Reading the interface between a nanobody and a DUF2283 protein

The target is a small bacterial protein containing a DUF2283 domain. Its site is formed mostly by strands and their adjoining loops, where acidic side chains lie among hydrophobic ones.

Target sequence: MKVFYDNEVDAAYIKFSNKKPSQVLELSDGFNVDVNEKKEIIGLEILDASKRIPLDSLFNWAIDKKQFITKRKSA

Starting nanobody (VHH) sequence: EVQLVESGGGLVQAGGSLRLFCAASGFTISDDDFAWLRQAPGKRREWVALISSSGSTQYADSVKDRFTISRDNAKNTVSLQMNSLKPEDTAIYFCARYTKPNFELWGQGTQVTVSS

Predicted starting complex, target first:
């Protein structure tokens, strides 16, 4: 999972997969989910991000060491 | 060589209308997403409107129902129709290609000034 934030335009993207999206699920204006043909989540798009979420929440995350350490080592 | 150029800005009275144009050169827009953003004095750029390659549109709350983004793939342009303009719409307006997660190919912008 990669988190992108562009502080010049206040836009965030949470990327879950390097696969190319085939569809966009529009939850609301400026809040979209990219999916592939199998409906797997590719990414989450948030425009006007500071108006929609506390930005600290985007950059503060906790890892369960058992689960996430094992998954990250398989890169 | 590959660029976007904005035009159509100017001075307008509150309640008036303007149409902005974004002309692409060096590439064909048909497969790309585009956005309009604006920057008021002393503020960051803010997203205004987004149009996908399929023609789907989204708008910031502050301009919804007043602004319309559109594209003309044959003329290789993206445009922004701005109606019911307010003084708070005063800003430099930028067009950008949106290749998630990046905004790219920024033009130099076109000034829109709305007077009371």
């Amino acid at each position: 999972m990669k988190v992108f934030y562009d502080n010049e335009v206040d836009a965030a993207y949470i990327k879950f997969s390097n696969k190319k999206p085939s569809q966009v699920l529009e939850l609301s204006d400026g809040f979209n989910v990219d999916v592939n043909e199998k409906k797997e989540i590719i990414g989450l798009e948030i425009l006007d991000a500071s108006k929609r979420i506390p930005l600290d929440s985007l950059f503060n995350w906790a890892i369960d060491k058992k689960q996430f350490i094992t998954k990250r080592k398989s890169a | 060589e590959v660029q976007l150029v904005e035009s159509g800005g100017g001075l307008v009275q509150a309640g008036g209308s303007l149409r902005l144009f974004c002309a692409a050169s060096g590439f064909t827009i048909s497969d790309d997403d585009f956005a309009w953003l604006r920057q008021a004095p002393g503020k960051r750029r803010e997203w205004v409107a987004l149009i996908s390659s399929s023609g789907s549109t989204q708008y910031a709350d502050s301009v919804k129902d007043r602004f319309t983004i559109s594209r003309d793939n044959a003329k290789n342009t993206v445009s922004l129709q701005m109606n019911s303009l307010k003084p708070e719409d005063t800003a430099i307006y930028f067009c950008a290609r949106y290749t998630k997660p990046n905004f790219e190919l920024w033009g130099q912008g076109t000034q829109v000034t709305v007077s009371s």

Numbering is sequential along each chain and follows no antibody scheme. Every structure and binding change here is predicted by computation, not measured. Each variant changes the nanobody and is compared with the working design, the best one so far.

At the start, the binder's CDR2 loop lies against target Glu26, Asp29 and Asn32. Its CDR3 loop reaches target Phe4, Tyr13, Asp34 and Glu45, and shares the covering of target Val9 and Leu47 with framework residues.

N102H changes a CDR3 asparagine that has no steady contact with the target. With the working design as the baseline, predicted affinity stays about level. The histidine finds no partner either, and the change is not kept.

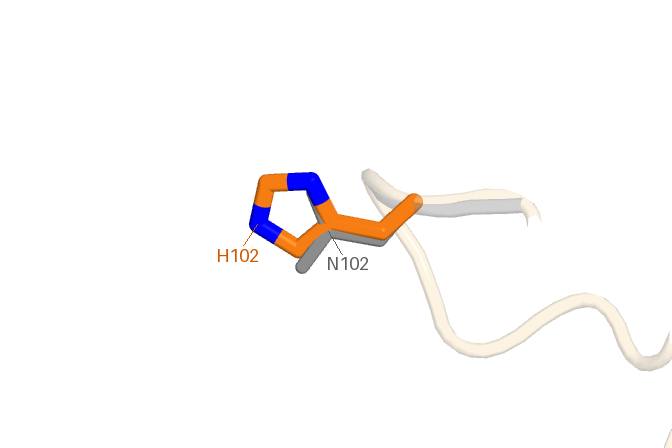
N102H, with no target residue near enough to draw; close-ups show old side chains in gray, new ones in orange and target residues in blue. Each close-up shows one of several predicted models, with close polar atoms joined by dashes; the text follows the consensus of the predictions, so the two can differ.

Y98R replaces a CDR3 tyrosine that rests against target Glu45 and hydrogen-bonds to it. This variant is predicted to perform better and becomes the working design. The arginine keeps the packing and forms a salt bridge with Glu45. Charge pairing probably helps in this arrangement, even though binder Glu46 now sits near the like-charged target Asp48.

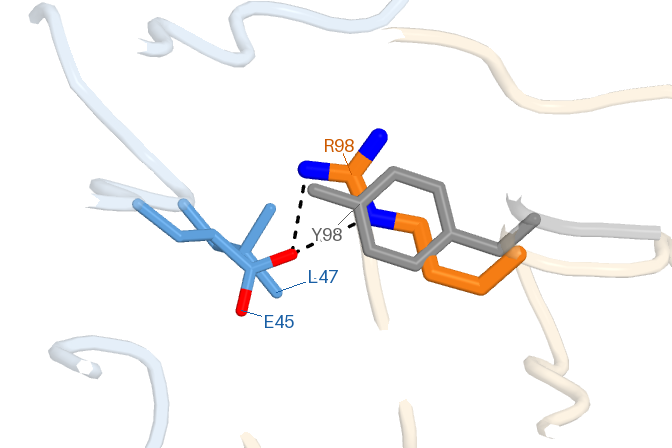
Y98R beside target Glu45 and Leu47.

S56G, Y59W, K100L and F103I come together. In CDR2, Ser56 hydrogen-bonds to target Glu26, and the Tyr59 backbone to target Asp29. In CDR3, Lys100 lies along target Tyr13 and Glu45 and pairs with target Asp34, while Phe103 covers target Val9 and Leu47. Carrying these changes, the binder is severely impaired in predicted binding. It cannot be placed reliably. Losing the lysine's charge may matter, but no single change can be blamed.

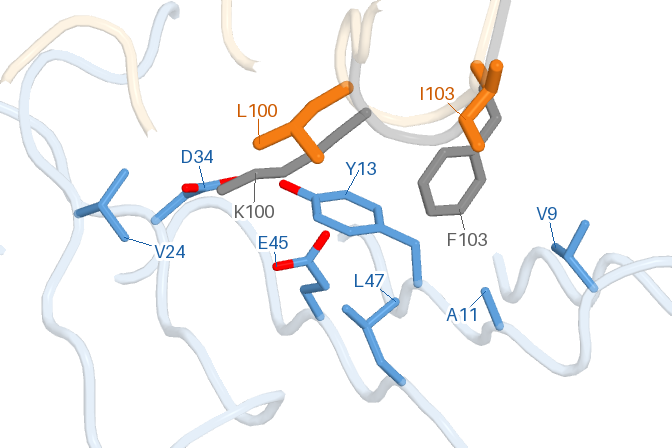
K100L and F103I laid onto the earlier design's pose, near target Val9, Tyr13, Asp34 and Leu47.

L50F, S56R, Y59R and F103L alter three of the same positions, plus CDR2 Leu50, which grazes target Asn32, Glu45 and Leu47. The prediction marks this set as strongly affinity-reducing. No dependable complex emerges to explain why, but adding arginines near an acidic surface is evidently no guarantee of improvement.

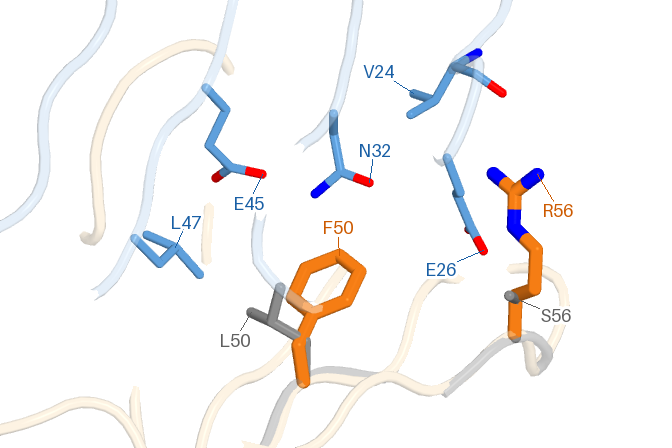
S56R and L50F laid onto the earlier design's pose, near target Glu26, Asn32, Glu45 and Leu47.

S52Y enlarges a CDR2 serine with no lasting target contact. Predicted affinity remains near baseline, and the change is set aside. The ring meets target Val24, and the tyrosine hydrogen-bonds to target Asn32 and Glu45. Binder Gln58 gains a bond to target Glu26, but binder Arg98 loses its packing against Glu45, so gains and losses may cancel.

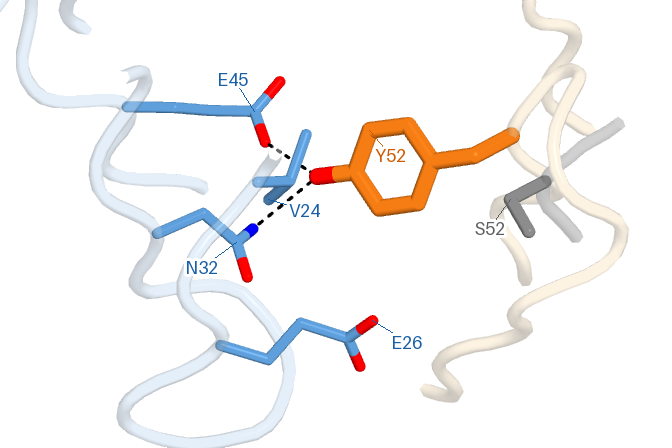
S52Y among target Val24, Glu26, Asn32 and Glu45.

Q58F, R98Y, T99E and F103V span both loops. Binder Gln58 touches target Asp29 and hydrogen-bonds to target Asn32 and the Gly30 backbone. Binder Arg98 pairs with target Glu45, Thr99 has no steady partner, and Phe103 covers target Val9 and Leu47. The variant is predicted to perform far worse than the working design. Its placement is uncertain. Removing a positive charge while adding a negative one may suit this acidic site poorly.

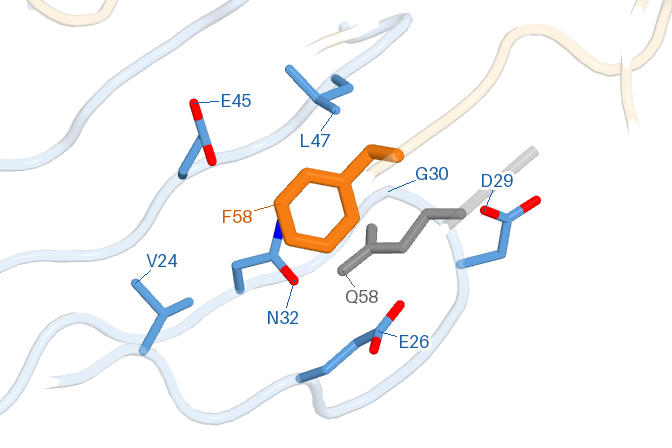
Q58F near target Glu26, Asp29, Gly30 and Asn32.

S54V and N102H change residues in CDR2 and CDR3 that both lack steady contacts. With this pair, modelled binding is impaired, and neither is kept. The new residues find no partners, while binder Trp47 gains contact with target Asp48 and binder Arg98 loses packing against target Glu45. Since N102H alone is neutral, the valine is the likelier cause, though the contacts explain little.

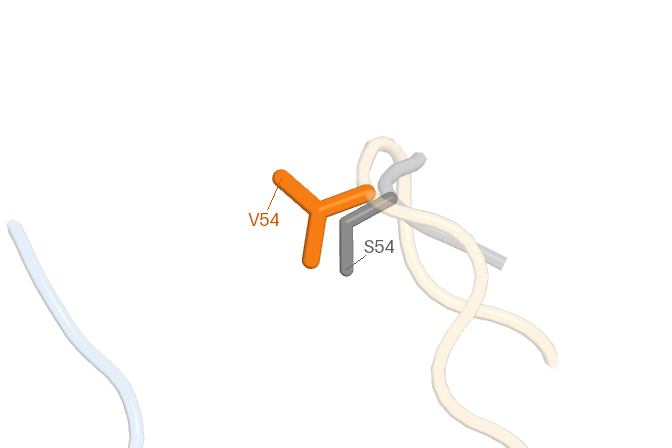
S54V, with no target residue near enough to draw.

N102H and F103V combine a change at the unengaged Asn102 with shrinking the ring that covers target Val9 and Leu47. The pair is predicted to be affinity-enhancing, and both changes enter the working design. The binder shifts, and its His102 now contacts and hydrogen-bonds to target Asp6, while its Val103 only brushes target Asp6 and Val9. Binder Trp47 gains packing and a backbone hydrogen bond at target Val9, and binder Ser54 bonds to the target Ser22 backbone. Some contacts from framework Leu37 and Arg44 disappear. Because histidine alone finds no partner, the smaller neighbor probably permits this new seating.

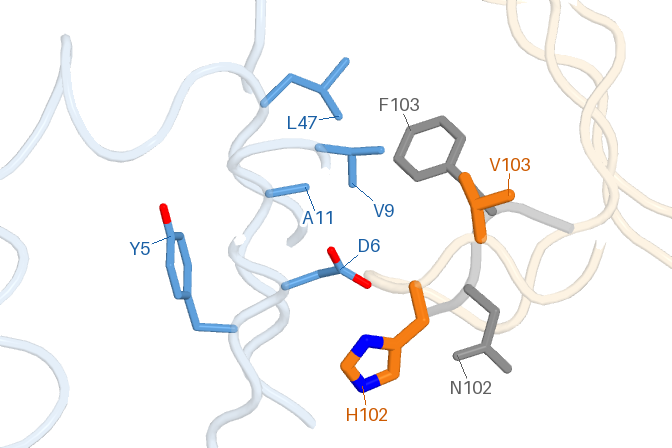
F103V and N102H near target Asp6, Val9, Ala11 and Leu47.

S54P, Y59I, K100G and H102T come next. Binder Ser54 bonds to the target Ser22 backbone, and Tyr59 skims target Glu26 and Asp29. Binder Lys100 contacts target Tyr13, Asp34 and Glu45, and His102 holds target Asp6. These changes sharply lower predicted affinity from the working design's baseline. No reliable arrangement is found, plausibly because several polar attachments are disturbed at once.

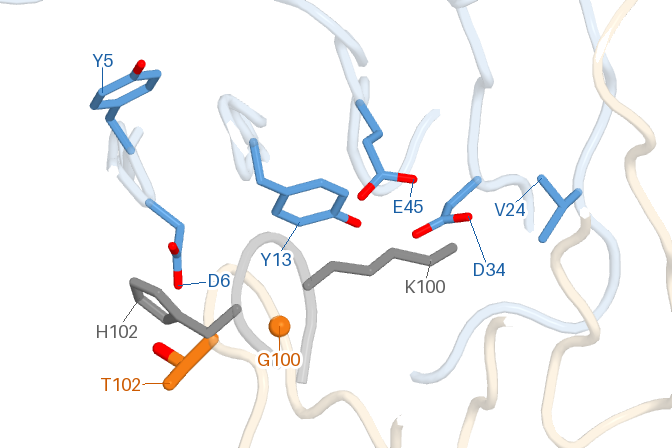
K100G and H102T laid onto the earlier design's pose, near target Asp6, Tyr13, Asp34 and Glu45.

H102K replaces only the histidine bonded to target Asp6. The variant is expected to perform far worse than the working design. It has no trustworthy placement, although lysine could in principle pair with aspartate. The compact ring's shape and bonding geometry seem to matter more than positive charge.

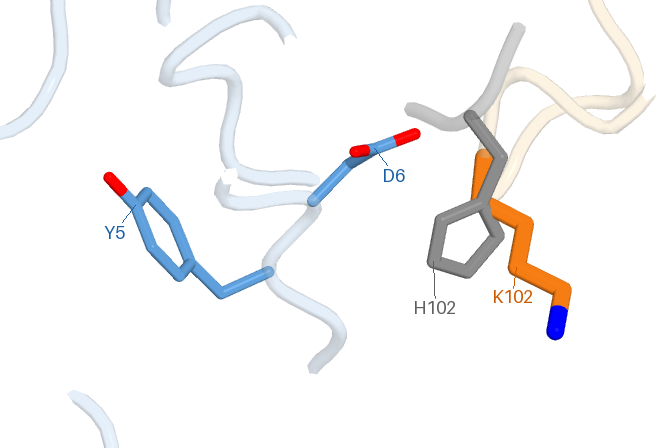
H102K beside target Tyr5 and Asp6.

Q58W replaces the CDR2 glutamine, which now lies against target Val24 and Asn32. Carrying it, the binder is impaired in predicted binding, and the glutamine stays. The tryptophan hydrogen-bonds to target Glu26 and spreads over Glu26, Asn32 and Leu47, while binder Asp61 no longer crowds that glutamate. These favorable-looking contacts do not explain the decline.

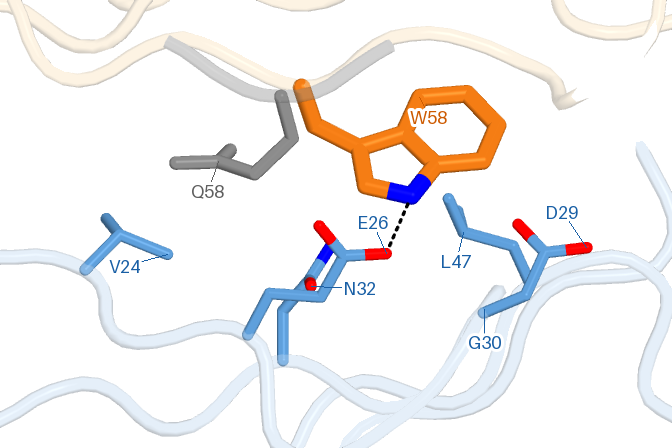
Q58W near target Val24, Glu26, Asn32 and Leu47.

S52Y, S54V, Q58W and R98Y are combined. Beforehand, binder Ser52 grazes target Val24, Ser54 bonds to the target Ser22 backbone, Gln58 meets target Val24 and Asn32, and Arg98 pairs with target Glu45. The prediction is affinity-enhancing, and all four are carried forward. Binder Tyr52 lies against target Val24 and Glu45 and hydrogen-bonds to target Asn32 and Glu45. Binder Val54 rests on target Ser22 and Gln23, and Trp58 again spans target Glu26, Asn32 and Leu47. The restored Tyr98 contacts and bonds to target Glu45, against which binder Lys100 no longer packs. None of these changes has helped in earlier variants, so the gain probably depends on their combination, the shifted seating, or both.

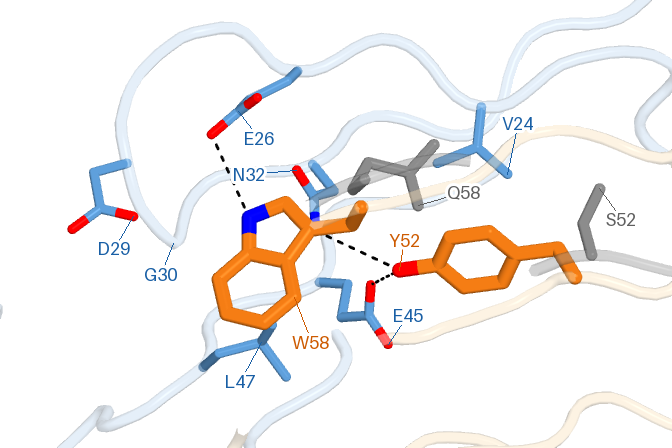
Q58W and S52Y near target Val24, Glu26, Asn32, Glu45 and Leu47.

H102R and V103L lengthen the CDR3 residues that meet target Asp6 and Val9, respectively. Relative to the working design, they greatly lower predicted affinity. The leucine still reaches Val9, but the arginine only brushes target Phe4 and Asp6, and binder Trp58 loses its bond to target Glu26. As with lysine, a long cationic side chain seems a poor substitute for histidine, though the leucine may contribute.

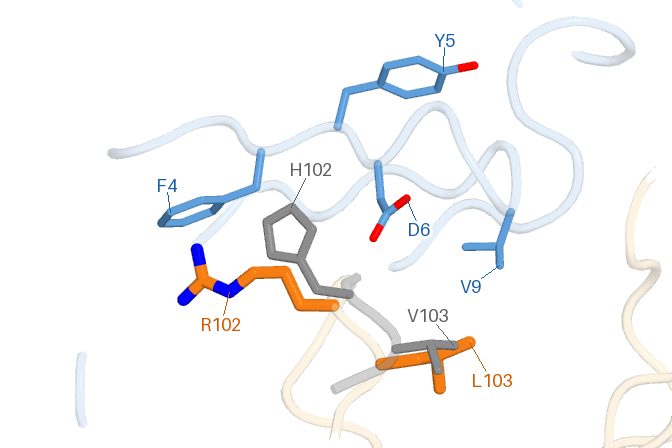
H102R and V103L near target Phe4, Tyr5, Asp6 and Val9.

Y52T, W58N, P101V and V103K replace both new CDR2 aromatics, the valine on target Val9, and CDR3 Pro101, which nestles against target Phe4, Tyr5, Ala11, Ala12 and Tyr13. This variant is modelled as performing far worse. The complex cannot be positioned with confidence. Lost packing is a plausible cause, but the four effects cannot be separated.

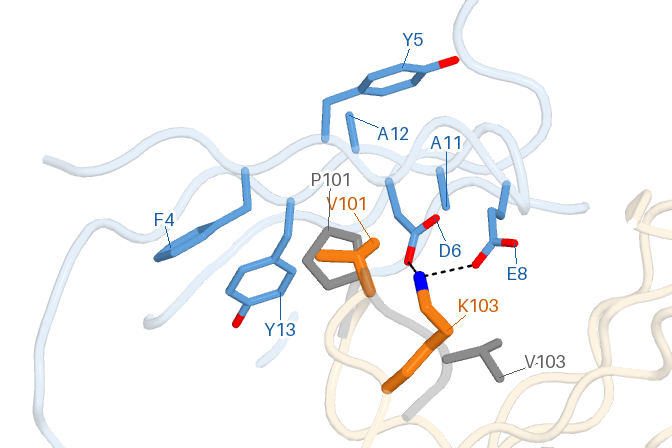
P101V and V103K near target Phe4, Tyr5, Ala11 and Tyr13.

S56G and P101R replace that proline and a serine that now touches target Val24 and bonds to its backbone. With both, the binder's predicted binding is badly impaired. The glycine loses its hold, and binder Trp58 moves from target Glu26 toward Asp29 and Gly30. The arginine retains only target Phe4 and approaches the like-charged target Lys15, suggesting that this largely hydrophobic patch prefers a compact, uncharged residue.

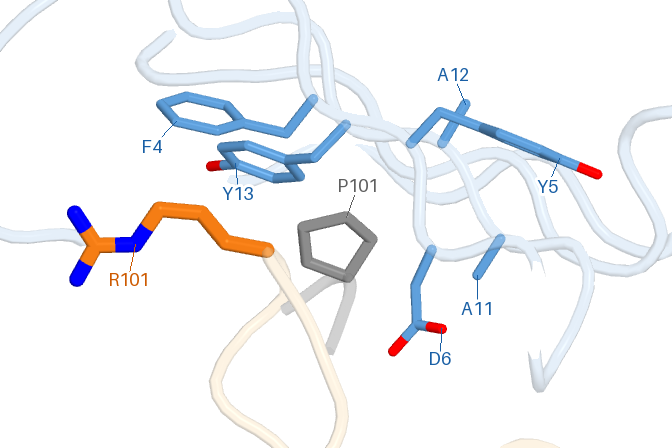
P101R near target Phe4, Tyr5, Ala11, Ala12 and Tyr13.

W58L and K100H replace the tryptophan spanning target Glu26, Asn32 and Leu47 and the lysine that meets target Tyr13 and Asp34. The pair is computed to be strongly affinity-reducing. Leucine loses the Glu26 hydrogen bond and the reach to Leu47. Histidine touches target Tyr13 and Glu45 but offers Asp34 only a hydrogen bond in place of a salt bridge. Binder Tyr52 also loses its bond to Asn32. Either change could account for the drop.

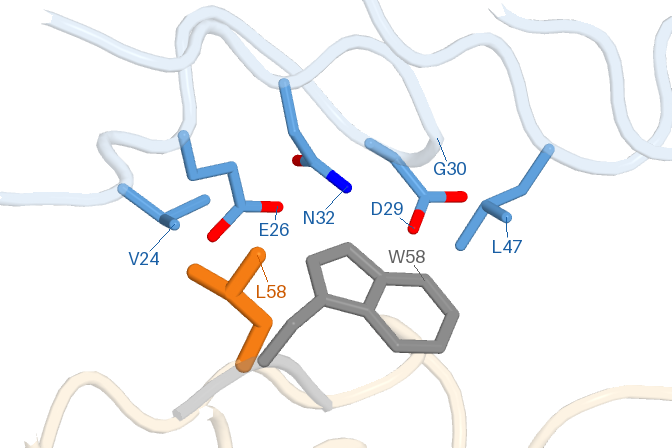
W58L near target Val24, Glu26, Asn32 and Leu47.

Y52R and Y98Q replace the tyrosines that both contact and hydrogen-bond to target Glu45. Together they take predicted affinity far below baseline. The arginine forms a salt bridge with Glu45 and the glutamine a hydrogen bond, yet neither packs against it. Position 52 also loses its bond to target Asn32, and binder Trp106 releases target Glu8. Polar pairing apparently cannot make up for the lost fit.

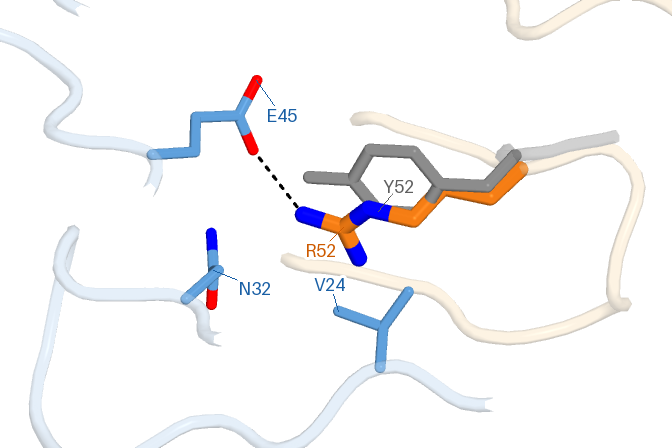
Y52R near target Val24, Asn32 and Glu45.

V103T swaps a methyl group for a hydroxyl on the side chain touching target Val9. The variant is predicted to perform worse than the working design and is not kept. Threonine preserves that contact, but binder Trp106 loses its packing and hydrogen bond with target Glu8. With size nearly unchanged, added polarity beside a hydrophobic residue is the likely cost.

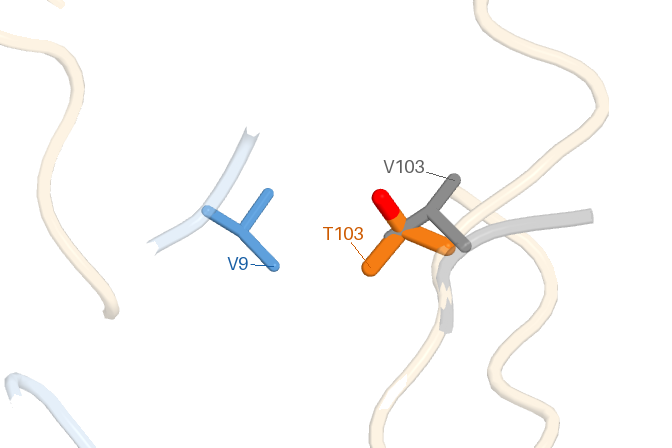
V103T beside target Val9.

The best design overall carries S52Y, S54V, Q58W, N102H and F103V, with position 98 back at its original tyrosine. It is predicted to bind far better than the starting nanobody, and its modelled interface is moderately confident.

Final sequence: EVQLVESGGGLVQAGGSLRLFCAASGFTISDDDFAWLRQAPGKRREWVALIYSVGSTWYADSVKDRFTISRDNAKNTVSLQMNSLKPEDTAIYFCARYTKPHVELWGQGTQVTVSS

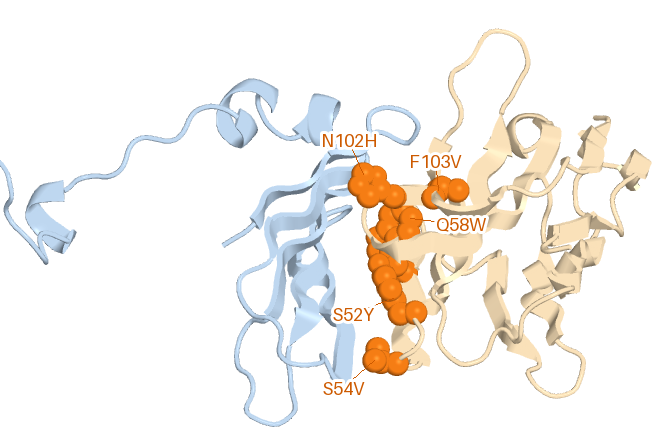
The final complex, with the target pale blue, the binder pale orange and side chains that differ from the start as orange spheres.

The predictions favor a binder whose CDR3 has a compact proline at 101 against the target's Phe4 and Tyr13 patch, histidine at 102 for target Asp6, and a small hydrophobic valine at 103. That valine covers target Val9 together with framework Leu37, Trp47 and Trp106. They also favor keeping lysine at 100 for target Asp34, although the support for Lys100 and Pro101 comes only from combined changes.

Across the rest of the site, the predictions favor aromatics that both pack and hydrogen-bond: binder Tyr52 and Tyr98 around target Glu45, and Trp58 across target Glu26, Asn32 and Leu47. Binder Val54 and Ser56 line the target strand from Ser22 to Val24. These work as a set, since Tyr52 and Trp58 bring no predicted gain alone and arginine is preferred at 98 in the starting arrangement. The predictions argue against long cationic side chains at 101 and 102, a polar residue at 103, and stripping the aromatics from the finished interface. Acidic as this site is, they reward positive charge only where the side chain also fits.